Engineer: The target is a tail protein from a viral metagenome: MITLAKEKETKKKDEEWDEIDTTPRSMSVGETIEGKFSGTRPGKFGKIFMLDKGDGTVYNIYGGIQFDSVLTQDSVGIRFRIRCLGKEKTSRGMEVWTYKFHKARLTSEQT

The starting design is a 73-residue minibinder: NEEDDLSENSPAYKRAMRIFRRVKRRLRRMGLEWLIQPLENQLYKAKSLRAMYEALKNMAESQGIDFKEILNE

Here is the predicted structure of the unmutated complex.
Amino acid sequence: MITLAKEKETKKKDEEWDEIDTTPRSMSVGETIEGKFSGTRPGKFGKIFMLDKGDGTVYNIYGGIQFDSVLTQDSVGIRFRIRCLGKEKTSRGMEVWTYKFHKARLTSEQT
Amino acid sequence: NEEDDLSENSPAYKRAMRIFRRVKRRLRRMGLEWLIQPLENQLYKAKSLRAMYEALKNMAESQGIDFKEILNE
Repeated sequence: MITLAKEKETKKKDEEWDEIDTTPRSMSVGETIEGKFSGTRPGKFGKIFMLDKGDGTVYNIYGGIQFDSVLTQDSVGIRFRIRCLGKEKTSRGMEVWTYKFHKARLTSEQT
Repeated sequence: NEEDDLSENSPAYKRAMRIFRRVKRRLRRMGLEWLIQPLENQLYKAKSLRAMYEALKNMAESQGIDFKEILNE
């Protein structure tokens, strides 16, 4: 009887390596994304916000000022739904991108 | 405080906004529309005309656009 793969490192025999796409982008008007906020990183054109989709892939989003207010250090680990509403004109005549944020109402999650 | 005259009525601000529109137009023509939102965010956060022009220049030059041409269009 052959002892199963535990010590034969079978966890590696079918391993393949995929490149993870981390290319940042902006949300389109009307787009909705959902994911667990996992933090930020500096990008060439500003702060990049990362949201884990739960399947090993990640949204990498150039965010606006509303992202800075909502997706803070204290929000890491919280699941969000974010909808891009488009641009609004400000008192300076400049346009600012606006979004609607919902966070998951999680209580006692066992896992 | 050190904030320049960033009011909608300031001629200097109006000129900066014209330059901004020129940079946006160039980005669209080059198929780089995805960069417009980050640029808009940078300009919205700018605390001075100098900061606005630095953001515009850096964006343009990062994509091979001659910023001096933009200023003189």

Where do they meet?

Analyst: All structures and binding outcomes here are computational estimates, and none has been measured. The binder's second helix supplies most of the interface. It meets target Phe45, Tyr62 and Trp97, the loop backbone at Gly63, and the charged Asp68 and Lys87. The binder's first helix and preceding loop lie against target Arg92 and Met94.

Engineer: Is K45R predicted to make a stronger binder than the starting design, or a weaker one?

Analyst: A stronger one, so it becomes the incumbent, the design to beat. Binder Lys45, in the second helix, forms a salt bridge with target Asp68. Arginine keeps it, rests against target Gly64 and Ile65, and hydrogen-bonds to the backbone of Gly63 and Gly64. Its broad guanidinium group probably lets it serve the acid and the loop together.

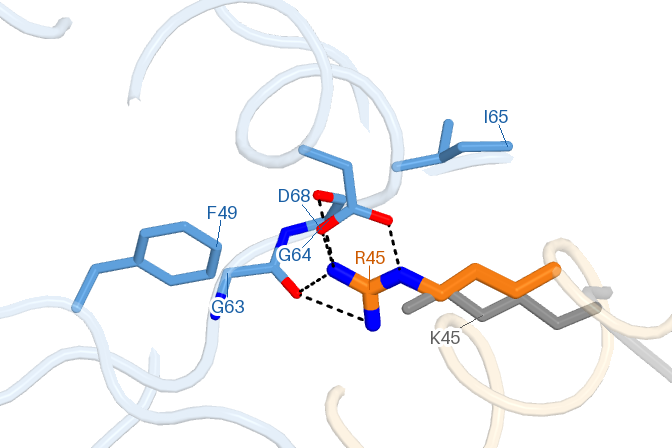
K45R beside target Gly63, Gly64, Ile65 and Asp68, with the old side chain gray, the new one orange and target residues blue. The close-ups each come from a single predicted structure, whose polar contacts are dashed; the description keeps to bonds found in a majority of the models.

Engineer: Should R45Y/I70V bind worse than the incumbent?

Analyst: Yes, it is predicted to. Tyr45 contacts target Ile65 and hydrogen-bonds to Asp68, but gives up the salt bridge and backbone bonds. Binder position 70, in the fourth helix, has no lasting target contact either way. Losing arginine is the likelier cause, though the trial does not separate the two.

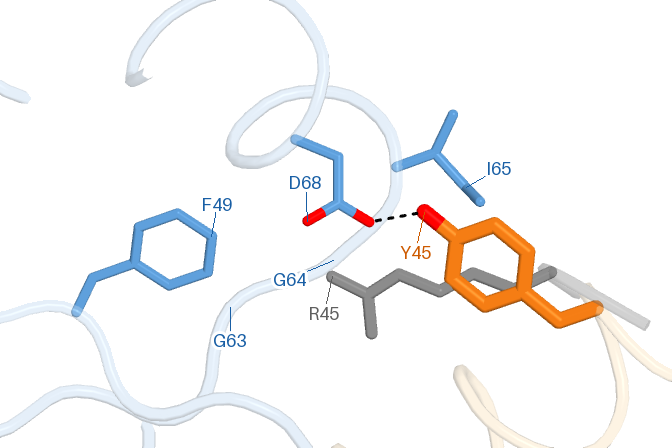
R45Y beside target Gly63, Gly64, Ile65 and Asp68.

Engineer: Q37S: keep or toss?

Analyst: Toss; predicted binding worsens. Binder Gln37, in the second helix, lies against target Ser26 and Trp97 and hydrogen-bonds to Tyr99 and the Met27 backbone. Serine retains only the Trp97 contact and seems too short to reach the others. Binder Arg45 also loses its backbone bonds.

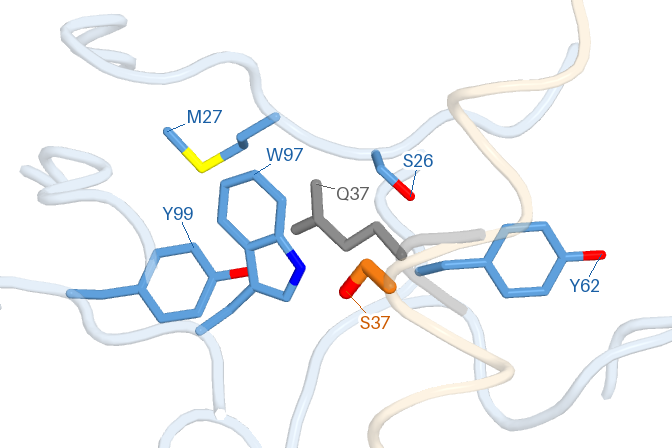
Q37S with target Ser26, Met27, Tyr62, Trp97 and Tyr99.

Engineer: Explain briefly how Q37T changes binding.

Analyst: It erodes predicted binding. Threonine still touches target Ser26 and Trp97 and adds a hydrogen bond to Trp97, but the bonds to Met27 and Tyr99 disappear. A short polar side chain apparently cannot replace glutamine's longer amide.

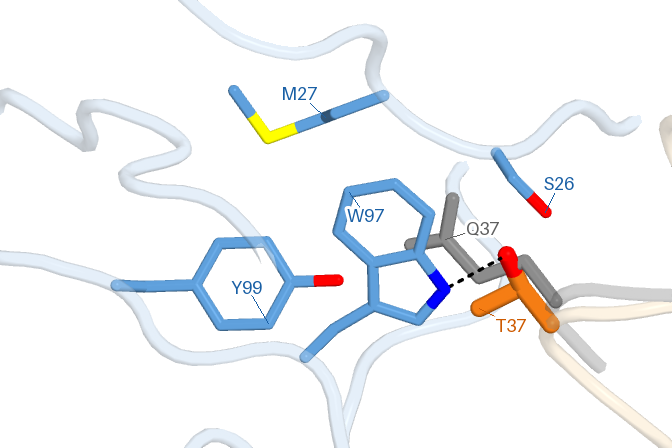
Q37T with target Ser26, Met27, Trp97 and Tyr99.

Engineer: Which describes S62D, stronger than the incumbent or weaker?

Analyst: Neither; predicted binding is equivalent, so serine stays. Binder Ser62, in the third helix, only grazes target Lys44 and Phe45. Aspartate contacts both and forms a salt bridge with Lys44. The cost of stripping water from the charges may cancel that gain.

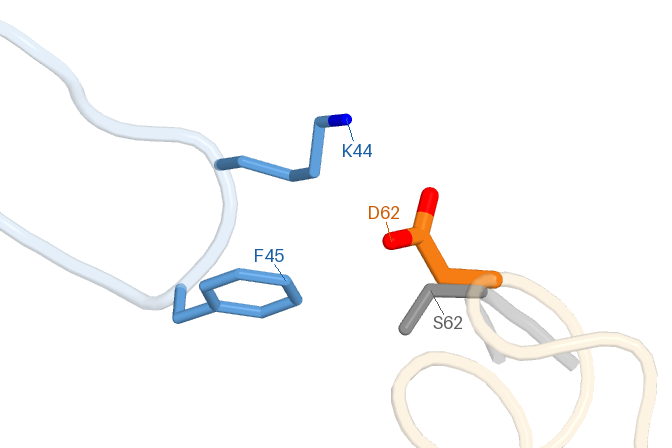
S62D with target Lys44 and Phe45.

Engineer: Should we expect E40Q to bind worse?

Analyst: Yes, the prediction is worse than for the incumbent. Binder Glu40, in the second helix, forms a salt bridge with target Lys87 and a hydrogen bond with Trp97, though it sits near the like-charged Glu95. Glutamine removes that repulsion and bonds to the Glu95 backbone, but loses both original bonds, while binder Arg45 loses its backbone bonds. The acid seems worth more than it costs.

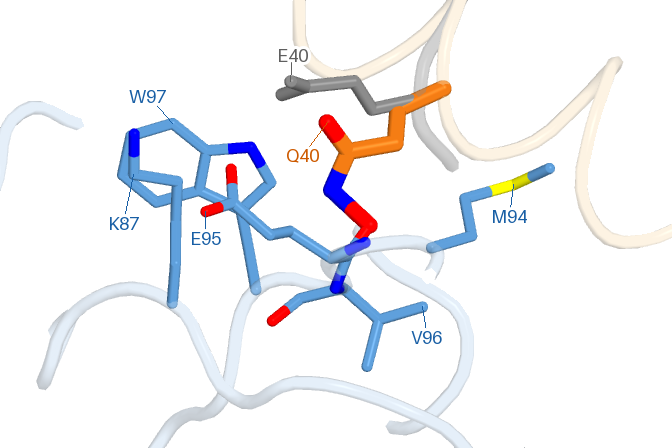
E40Q with target Lys87, Met94, Glu95 and Trp97.

Engineer: Keep or toss L6M/Y13F?

Analyst: Keep; predicted binding improves, making this the incumbent. Binder loop residue 6 brushes target Arg92 before and after. In the first helix, Phe13 gives up tyrosine's hydrogen bond to the Arg92 backbone and lies against that residue as well as target Met94. Elsewhere, binder Lys24 gains a salt bridge to target Glu95, and binder Asn58 bonds to the target's Lys44 backbone. The ring may matter more than the hydroxyl, but neither substitution can take sole credit.

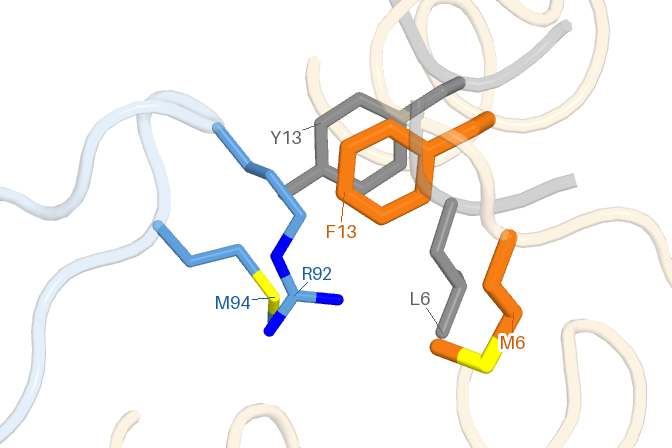
L6M/Y13F with target Arg92 and Met94.

Engineer: What does M6V/E8A do to binding?

Analyst: It weakens it in the prediction. Both positions lie in the binder's opening loop. Val6 loses methionine's light contact with target Arg92, and Ala8 only skims the arginine that Glu8 leans on. Shorter side chains and the lost negative charge plausibly loosen this edge.

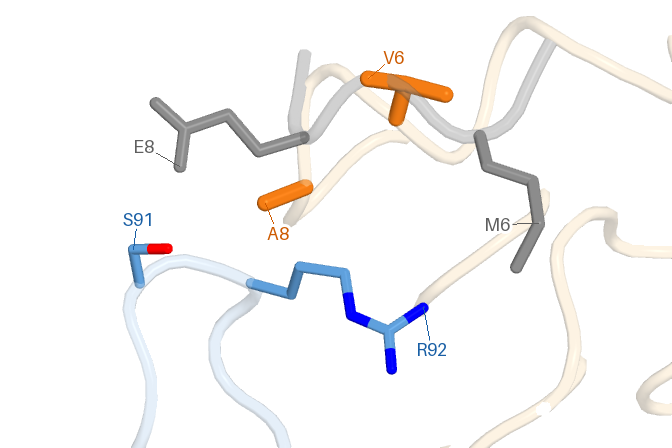
M6V/E8A with target Ser91 and Arg92.

Engineer: Is M52D a stronger binder than the incumbent, or a weaker one?

Analyst: A far weaker one by prediction, with no reliable placement on the target. Binder Met52, in the third helix, makes only marginal contact with target Met94, which hardly explains so large a drop. Putting a charge in place of a hydrophobic side chain may disturb the binder's own fold.

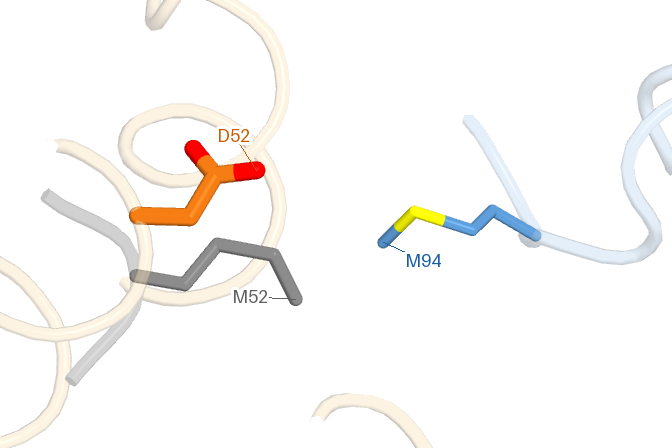
M52D with target Met94.

Engineer: Should N1D/K68E bind worse?

Analyst: No, it is predicted to bind about the same, and the incumbent stays. Neither the binder's first residue nor position 68 in its fourth helix engages the target, before or after, so these charges are probably too remote to matter.

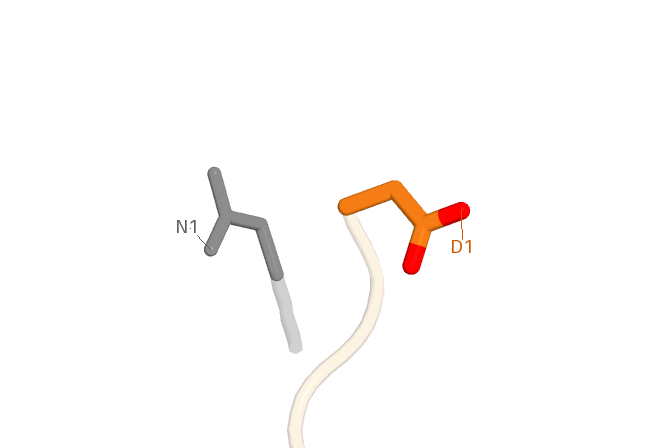
N1D, with the old binder laid onto the new pose and no target residue close enough to draw.

Engineer: M30L/K68E: keep or toss?

Analyst: Either, as predicted binding is unaffected; the pair is not carried forward. Binder position 30, in the first helix, swaps one hydrophobic residue for another and, like position 68, has no persistent target contact in either form.

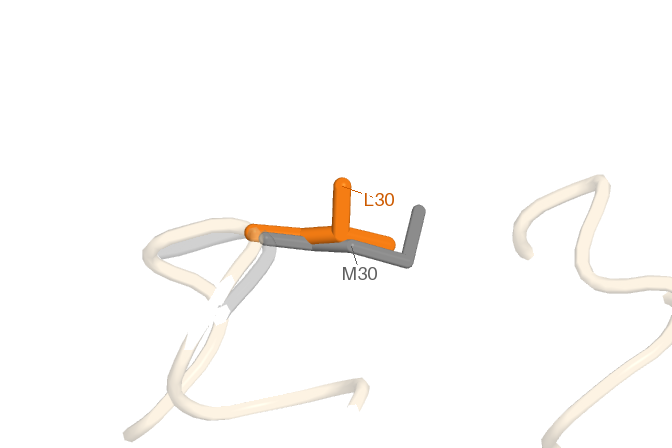
M30L, with no target residue close enough to draw.

Engineer: How does E54R/I70V change binding?

Analyst: It leaves predicted binding as is, and the incumbent stands. Binder position 54, in the third helix, reverses its charge without finding a target partner, and position 70 remains out of contact.

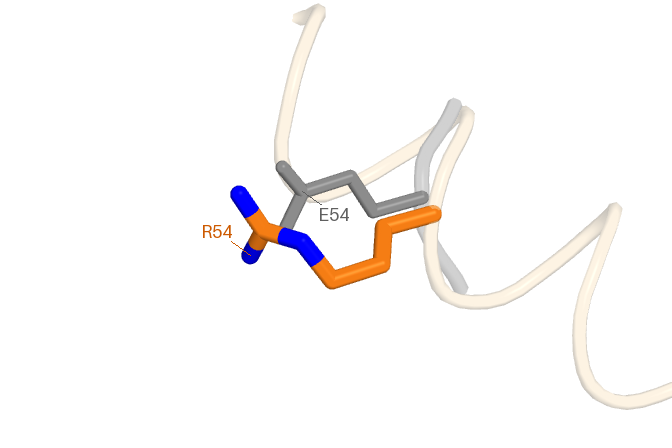
E54R, with no target residue near enough to show.

Engineer: Which fits R45P/M59L, stronger or weaker?

Analyst: Far weaker, as modelled. Binder Pro45 only grazes target Ile65, losing arginine's salt bridge to Asp68 and its bonds to the Gly63 and Gly64 backbone. Proline may also distort the second helix. In the binder's third helix, Leu59 loses the contact that methionine makes with target Phe45. Either substitution could contribute to the drop.

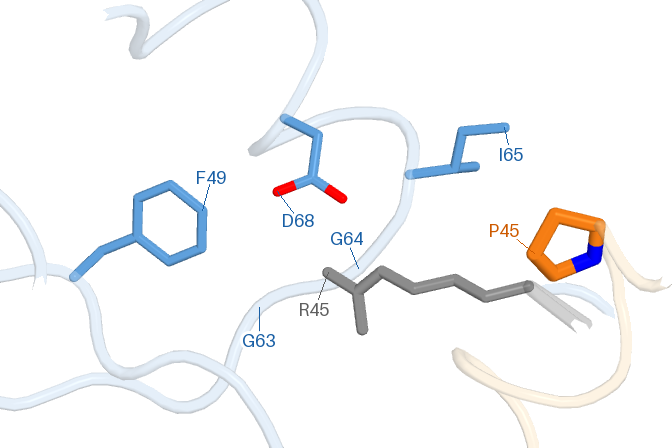
R45P beside target Gly63, Gly64, Ile65 and Asp68.

Engineer: Should F20A/I70V bind worse than the incumbent?

Analyst: No, it is predicted to bind better, and it becomes the incumbent. Neither binder position 20, in the first helix, nor position 70 holds a target contact before or after. Binder Asn41 gains contact with target Trp97, while binder Lys24 loses both its unfavorable closeness to target Lys87 and its salt bridge to Glu95. These contacts do not clearly explain the gain. Smaller side chains may let the helices settle differently, but neither substitution is tested alone.

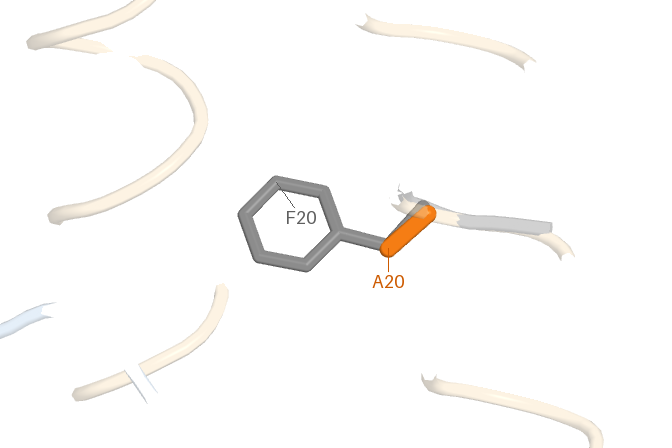
F20A, with no target residue close enough to draw.

Engineer: Q37I/L43R: keep or toss?

Analyst: Toss; predicted binding worsens sharply, and the binder finds no dependable position on the target. Isoleucine cannot make the side-chain hydrogen bonds that binder Gln37 forms with target Tyr99 and the Met27 backbone. Binder Leu43, also in the second helix, lightly touches target Met94, and arginine brings a charge to that hydrophobic spot. Both changes may hurt, but their shares are unknown.

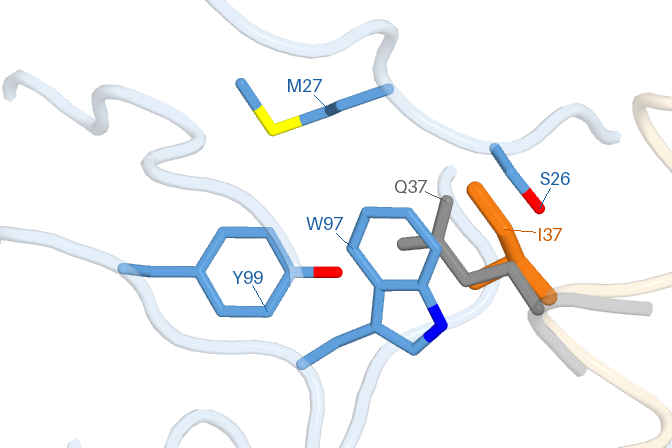
Q37I with target Ser26, Met27, Trp97 and Tyr99.

Engineer: Briefly, how does E8Q/R45I change binding?

Analyst: It greatly erodes predicted binding. In the binder's opening loop, Gln8 loses glutamate's contact with target Arg92. Binder Ile45 keeps none of arginine's contacts with target Gly63, Gly64, Ile65 or Asp68. This fits the other losses when Arg45 is replaced, although each comes with a second substitution.

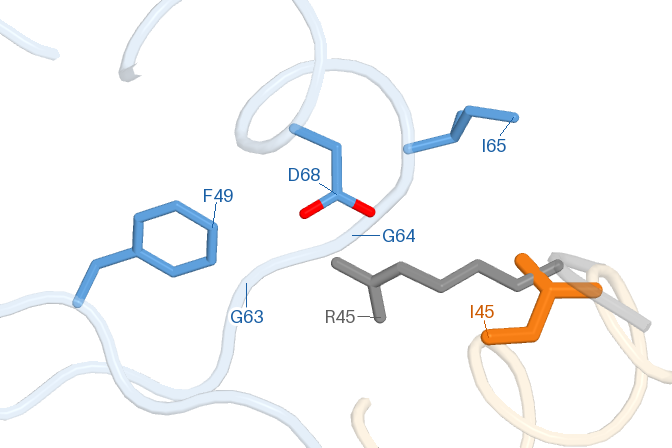
R45I beside target Gly63, Gly64, Ile65 and Asp68.

Engineer: Which design comes out best overall?

Analyst: The one carrying L6M/Y13F/F20A/K45R/I70V: NEEDDMSENSPAFKRAMRIARRVKRRLRRMGLEWLIQPLENQLYRAKSLRAMYEALKNMAESQGIDFKEVLNE

It is predicted to bind far better than the starting design, with moderate confidence in the modelled interface.

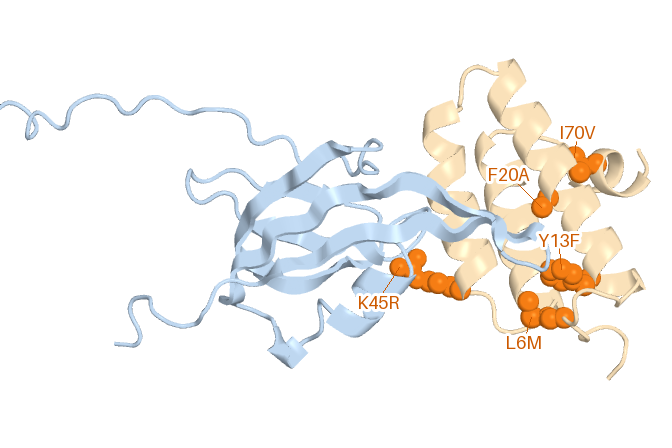
The final complex, with the target pale blue, the binder pale orange and the side chains that differ from the start as orange spheres.

Engineer: What does this target want from a binder?

Analyst: The predictions favor long polar side chains along the binder's second helix: Gln37 reaching target Tyr99 and the Met27 backbone, Glu40 pairing with target Lys87 and Trp97, and Arg45 joining target Asp68 to the Gly63 and Gly64 backbone. Binder Asn41 and Tyr44 also sit in this interface, though no trial varies them. At the edges, the best model places binder Glu8 and the aromatic Phe13 against target Arg92, and hydrophobic binder Leu35 and Met59 against target Phe45.

The predictions argue against shortening binder position 37, neutralizing position 40, giving up arginine at 45 or putting an acid at 52. The charge swaps tried away from the interface bring no computed gain, and neither does an added salt bridge to target Lys44.